# Minibinder variants against a Helicobacter STAS domain-containing protein

The target was a STAS domain-containing protein from Helicobacter.

Target sequence: MPNVFTMEGGIEDRRLSVVCTGQIRDYDEYKNFKSDLFELAETDEISHLKNKAFDVLEVKFIDSHPLPTCLIGFFLKLYERDKISVNLITNENKMLSFFIAMFLDEKLNVKLFL

Starting binder sequence: NVMKEAKKALKKAKKYIKRAEKAGTSEQELLNAKTLSFIKLFVKFEEDEKAMKFLSKANKKVMS

Predicted structure:
Amino acid sequence: MPNVFTMEGGIEDRRLSVVCTGQIRDYDEYKNFKSDLFELAETDEISHLKNKAFDVLEVKFIDSHPLPTCLIGFFLKLYERDKISVNLITNENKMLSFFIAMFLDEKLNVKLFL
Amino acid sequence: NVMKEAKKALKKAKKYIKRAEKAGTSEQELLNAKTLSFIKLFVKFEEDEKAMKFLSKANKKVMS
Repeated sequence: MPNVFTMEGGIEDRRLSVVCTGQIRDYDEYKNFKSDLFELAETDEISHLKNKAFDVLEVKFIDSHPLPTCLIGFFLKLYERDKISVNLITNENKMLSFFIAMFLDEKLNVKLFL
Repeated sequence: NVMKEAKKALKKAKKYIKRAEKAGTSEQELLNAKTLSFIKLFVKFEEDEKAMKFLSKANKKVMS
């Protein structure tokens, strides 16, 4: 059975903060993640954050490892092309270790929380 | 046309991955090569839904 992920959050002081629980396992769930994120960002999904109300994206992942590779690509594009500071926070050591091994933890500010 | 480019780029990525595998790279280094190669593909083709879905299926097969 597919894992049901949830996303909650909003924008405060130009920071979009969201909490995601559960795994994003395929391309369709990745599209759902983006759709939910754009809805919380109060922005046109077509504009892809073009007229964004935030400069920092913070995503707390609860039991979400492994992330789909397309989602990692999405975060990197936000950082490199849209000049959005990305902070990924995880409850799983395996997720942090994965990003460190890929040399992506500094770009996406990946941290563990307790 | 975008699909033709995506298939060509995927073929190149698979050749790189196969070369890394034959070179006797560690399991972690092979995982890095596969993951980083697909990140590059997803970033390049992210605006085309058909290409992204095609690449996502290919990514799953390579990682299995």

All structures and binding effects described here were computed, and none were measured.

## Trial 1: K14→L

With K14→L, the binder was predicted to bind the target much as before. Position 14 lay in the binder's first helix, where neither lysine nor leucine kept a steady contact with the target. Trading a charge for a hydrophobic group probably mattered little away from the interface. The starting sequence remained the best design so far.

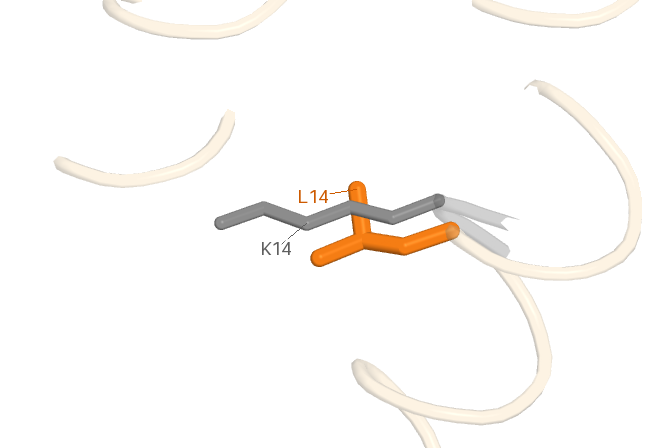
K14→L is shown with the old side chain in gray and the new one in orange; target residues, blue in close-ups, are too distant to appear here. These views use one predicted model apiece and draw its polar contacts as dashes; the text counts only contacts that most of the models share.

## Trial 2: S56→V

S56→V was evaluated for its effect on binding, and the prediction was neutral. In the binder's third helix, serine rested against target Y27, and valine did the same. The serine hydroxyl therefore seemed dispensable, while a small nonpolar replacement reached no new partner. The mutation was not kept.

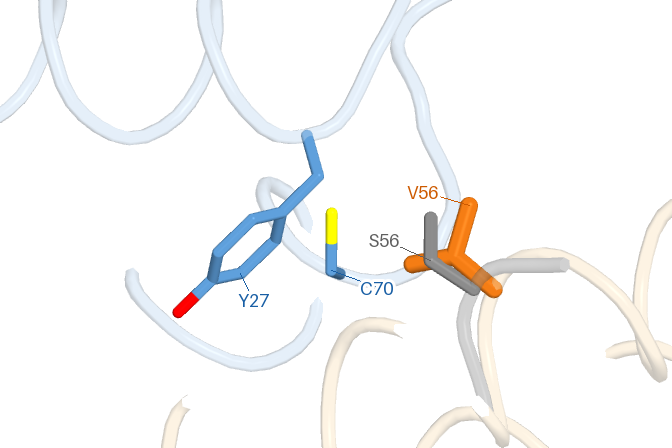
S56→V is shown with target Y27 and C70.

## Trial 3: F42→V

The binder bearing F42→V was predicted to stick to the target far worse than the best design so far. Binder F42, in the second helix, had lain against target T69 and C70. With valine, the binder could not be placed reliably on the target. The short, branched side chain probably could not cover the same surface as the ring. F42 stayed.

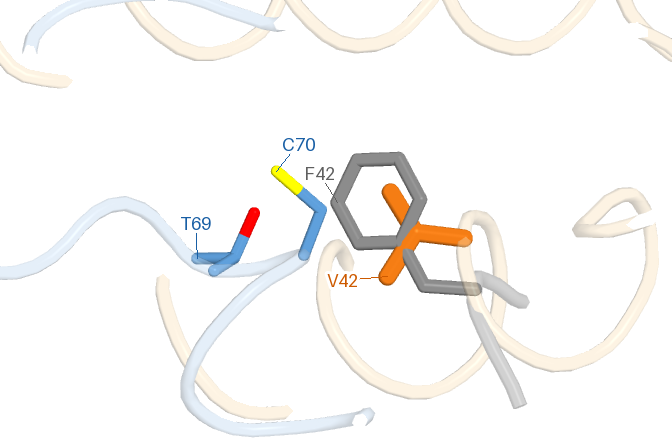
F42→V is shown with target T69 and C70.

## Trial 4: F42→I

With F42→I, the binder was expected to bind far less avidly. Isoleucine offered one more carbon than valine, yet again no dependable bound arrangement emerged. Hydrophobic character alone seemed insufficient at target T69 and C70, which may have needed the reach and flat face of phenylalanine. The mutation was dropped.

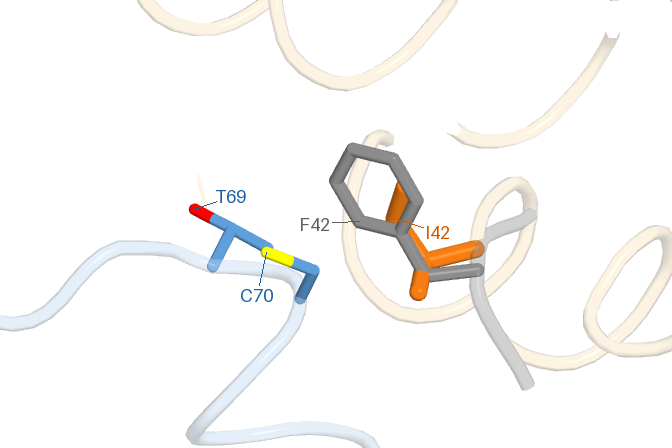
F42→I is shown beside target T69 and C70.

## Trial 5: T35→W

T35→W was assessed for its effect on binding, and the prediction was strongly unfavorable. Threonine in the binder's second helix had touched target M102; tryptophan kept that contact and added target F98. The contacts alone did not explain the loss, although the large indole may have been hard to accommodate. T35 was retained.

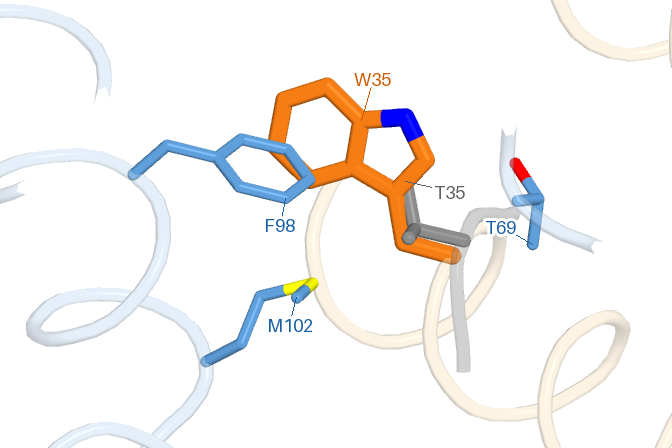
T35→W is shown with target T69, F98 and M102.

## Trial 6: F42→Y

The binder carrying F42→Y was modelled as holding the target far more weakly than the best design so far. Tyrosine met target T69 and C70 just as phenylalanine had, while binder K53 came close to the similarly charged target K31. That repulsion, or the cost of burying a hydroxyl, could have contributed, but the ring's contacts revealed no clear cause. Phenylalanine was kept.

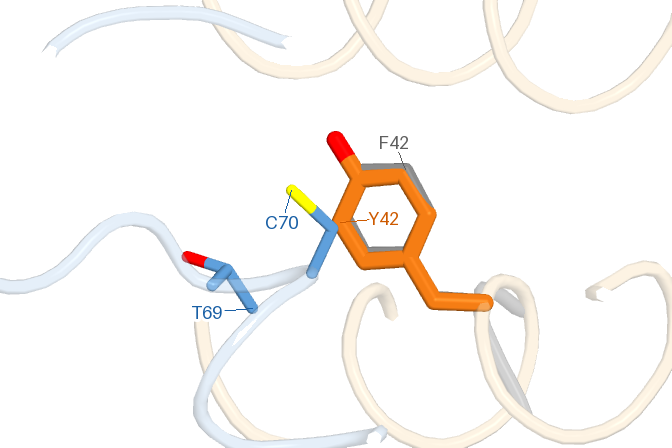
F42→Y is shown with target T69 and C70.

## Trial 7: I39→W

With I39→W, the binder was predicted to bind much less tightly. Isoleucine in the binder's second helix had nestled against target T69 and I72, whereas the tryptophan variant gave no trustworthy complex. A site suited to a compact aliphatic group plausibly lacked room for a rigid double ring. The mutation was discarded.

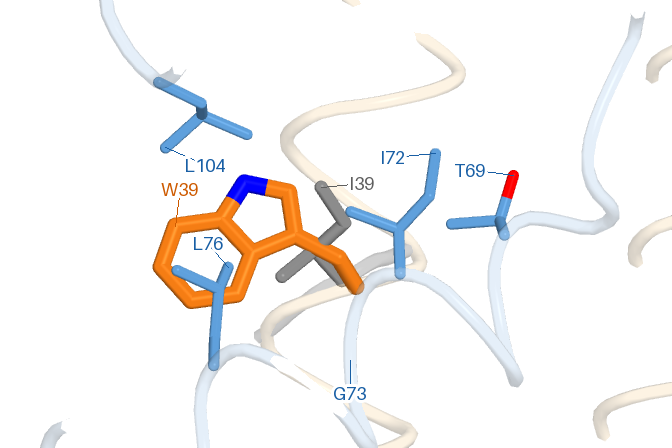
I39→W is shown with target T69, I72, G73, L76 and L104.

## Trial 8: E49→W

E49→W was evaluated, and its computed effect on binding was neutral. Glutamate in the binder's third helix had leaned on target Y27 and formed a salt bridge with target K31; tryptophan only grazed Y27.

Elsewhere, binder V43 gained contacts with target L76 and K77 and a backbone hydrogen bond to target R81. Hydrogen bonds from binder N32 to the target A101 backbone and from binder N59 to target T69 disappeared. These gains and losses may have offset each other. E49 stayed.

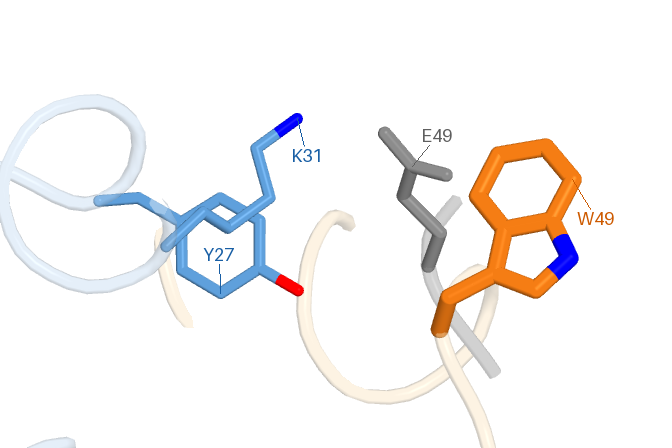
E49→W is shown with target Y27 and K31.

## Trial 9: T35→I

The binder bearing T35→I was expected to stick about as well as the best design so far. Isoleucine preserved threonine's contact with target M102 and also reached target F98. Tryptophan had touched the same residues and fared far worse, which suggested that a compact, threonine-like shape mattered more than reaching F98. The mutation was not carried forward.

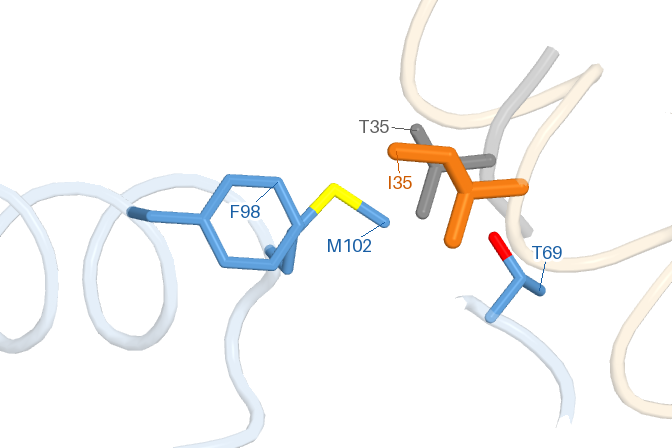
T35→I is shown with target T69, F98 and M102.

## Trial 10: F42→W

With F42→W, predicted binding was far weaker. Phenylalanine had fitted against target T69 and C70, but the tryptophan variant's placement was too uncertain to assign contacts. Smaller aliphatic and larger aromatic replacements had now both fared badly, pointing to a close match between this surface and a plain phenyl ring. Binder F42 was retained.

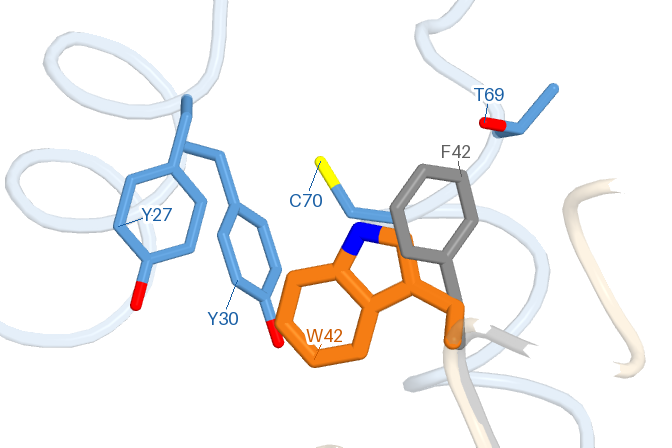
F42→W is shown with target Y27, Y30, T69 and C70.

## Trial 11: E47→D

E47→D was examined for its effect on binding, and the prediction was strongly unfavorable. Glutamate, in the loop between the binder's second and third helices, had only brushed target K77. Aspartate made no lasting contact, and the binder shifted on the target.

Binder F42 left target T69 for G73 and K77, and binder V43 gained target L76. Binder E46 lost its packing against target K77, and binder N32 lost its hydrogen bond to the target A101 backbone. Since the charge was unchanged, the shorter side chain may have acted by altering the loop's geometry. E47 stayed.

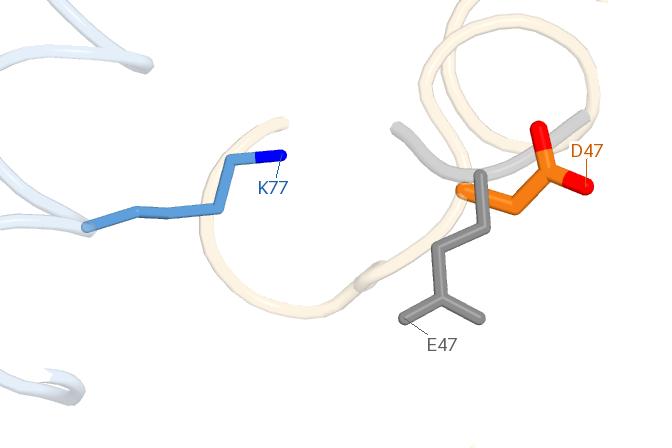
E47→D is shown with target K77.

## Trial 12: E46→K

The binder carrying E46→K was predicted to hold the target far less well than the best design so far. Glutamate in the binder's loop had lain against target K77 and formed a salt bridge with it. With lysine, no reliable complex was obtained. Reversing the charge likely replaced attraction with repulsion, and the mutation was dropped.

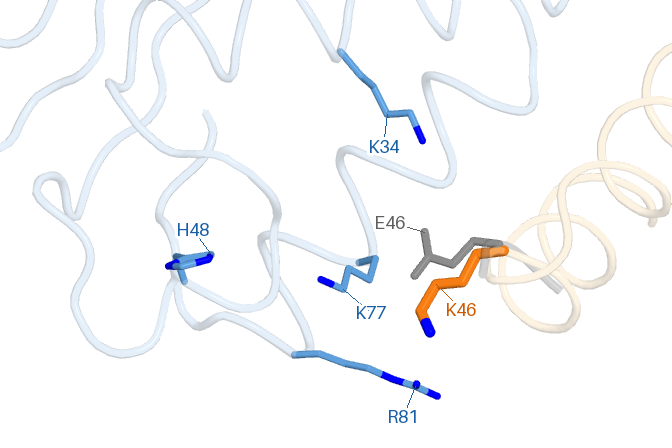
E46→K is shown with target K34, H48, K77 and R81.

## Trial 13: N32→F

With N32→F, the binder was expected to bind far less avidly. Asparagine in the binder's second helix had touched target M102 and hydrogen-bonded to the target A101 backbone. Phenylalanine contacted target M102 and F103, but its side chain could not make that bond. The same bond had vanished without a net penalty in trial 8, so the ring's bulk may also have been responsible. N32 was kept.

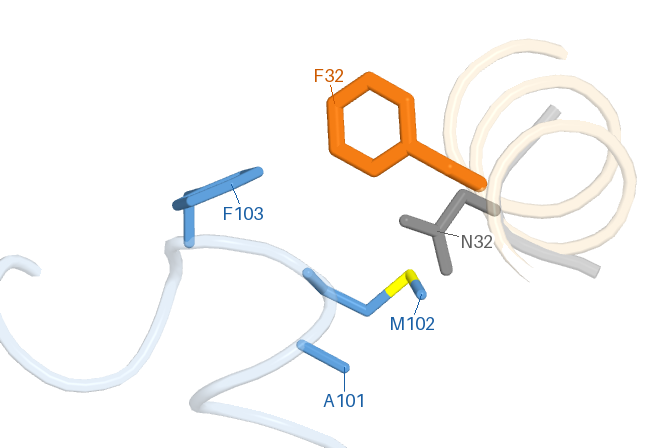
N32→F is shown with target A101, M102 and F103.

## Trial 14: F38→T

F38→T was assessed, and the predicted effect on binding was neutral. Phenylalanine in the binder's second helix had only skimmed target T69, whereas threonine settled against it.

Binder V43 gained contacts with target L76 and K77, and binder E46 gained a hydrogen bond to target Y30. Binder E49 lost its packing against target Y27, and binder N32 and N59 lost their hydrogen bonds to target A101 and T69, respectively. The ring seemed to contribute little to the interface, but removing it brought no advantage, so F38 stayed.

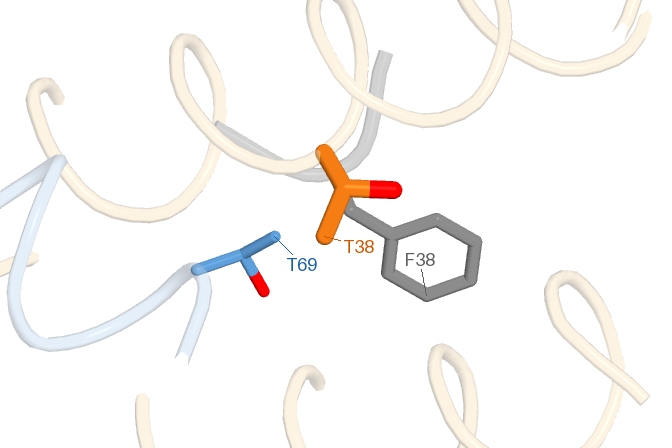
F38→T is shown with target T69.

## Trial 15: S56→W

The binder bearing S56→W was predicted to stick to the target better than the best design so far. Serine had reached only target Y27, while tryptophan spread across target D26, Y27, Y30, P68 and C70. Binder E49 also gained packing against target K31, and binder I39 lost contact with target T69.

Valine had made no difference here, so the benefit probably came from a broad aromatic surface filling space that small side chains left open. This variant became the best design so far.

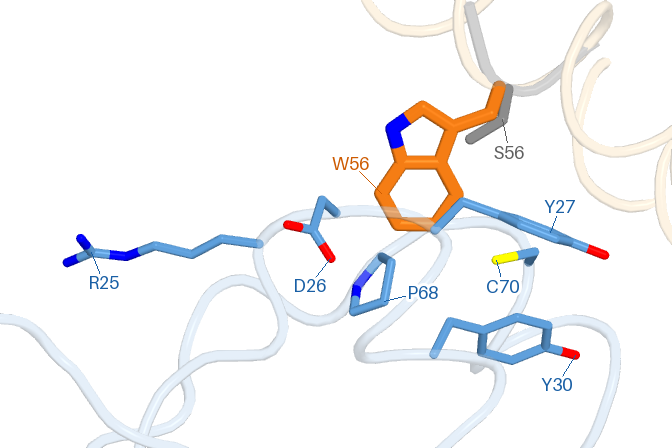
S56→W is shown with target R25, D26, Y27, Y30, P68 and C70.

## Trial 16: V43→A

With V43→A added to the W56 design, the binder was predicted to bind more avidly. Valine in the binder's second helix had rested on target G73. Alanine touched target G73, L76 and K77, and its backbone hydrogen-bonded to target R81. Because glycine has no side chain, a small residue opposite it may have let the helices sit closer.

Binder T35 gained target F98, and binder I39 gained target T69 and M102 while losing L76. Binder L36 lost target M102, and binder N32 lost its bond to the target A101 backbone. The mutation was kept.

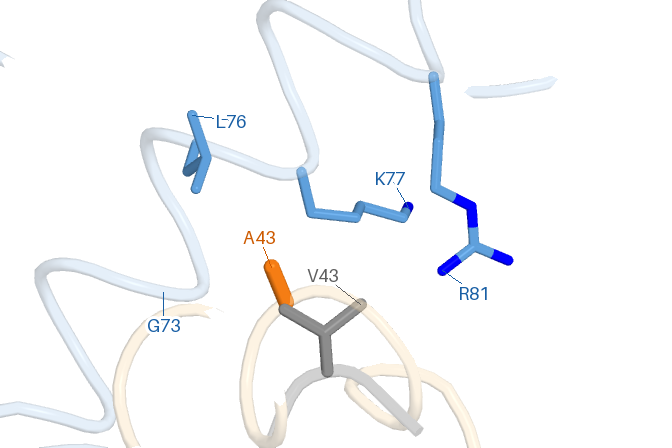
V43→A is shown with target G73, L76, K77 and R81.

## Final design

The best design overall combined S56→W and V43→A. Its predicted binding was far better than that of the starting binder, and its interface was modelled with confidence.

Final binder sequence: NVMKEAKKALKKAKKYIKRAEKAGTSEQELLNAKTLSFIKLFAKFEEDEKAMKFLWKANKKVMS

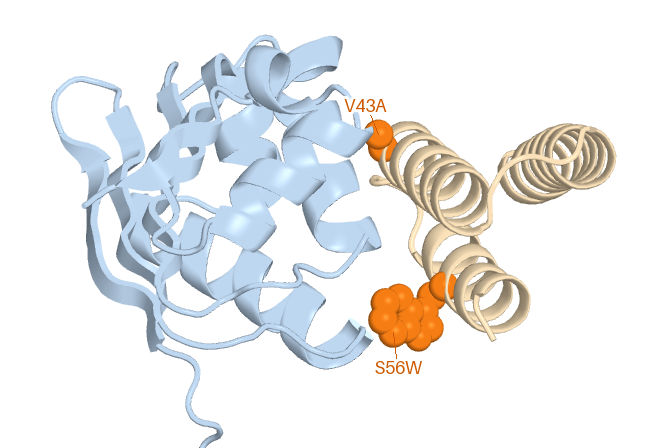
The final complex is shown with the target in pale blue, the binder in pale orange and the side chains changed by V43→A and S56→W as orange spheres.

## What the target wants from a binder

The predictions favored a closely fitted second helix: binder F42 as a plain phenyl ring against target T69 and C70, a compact aliphatic I39 beside target I72, and a small A43 opposite target G73. Near target M102, they favored modest side chains, with asparagine at binder position 32 and threonine or isoleucine at 35. Added bulk helped only at binder position 56, where tryptophan spanned target D26, Y27 and C70. In the binder's loop, they favored glutamates at 46 and 47, both of which formed salt bridges with target K77 in the final model.

Binder positions 14, 38 and 49 each tolerated the one substitution tried. The predictions argued against replacing binder F42, placing large aromatics at 32, 35 or 39, reversing the charge at 46, or shortening the side chain at 47.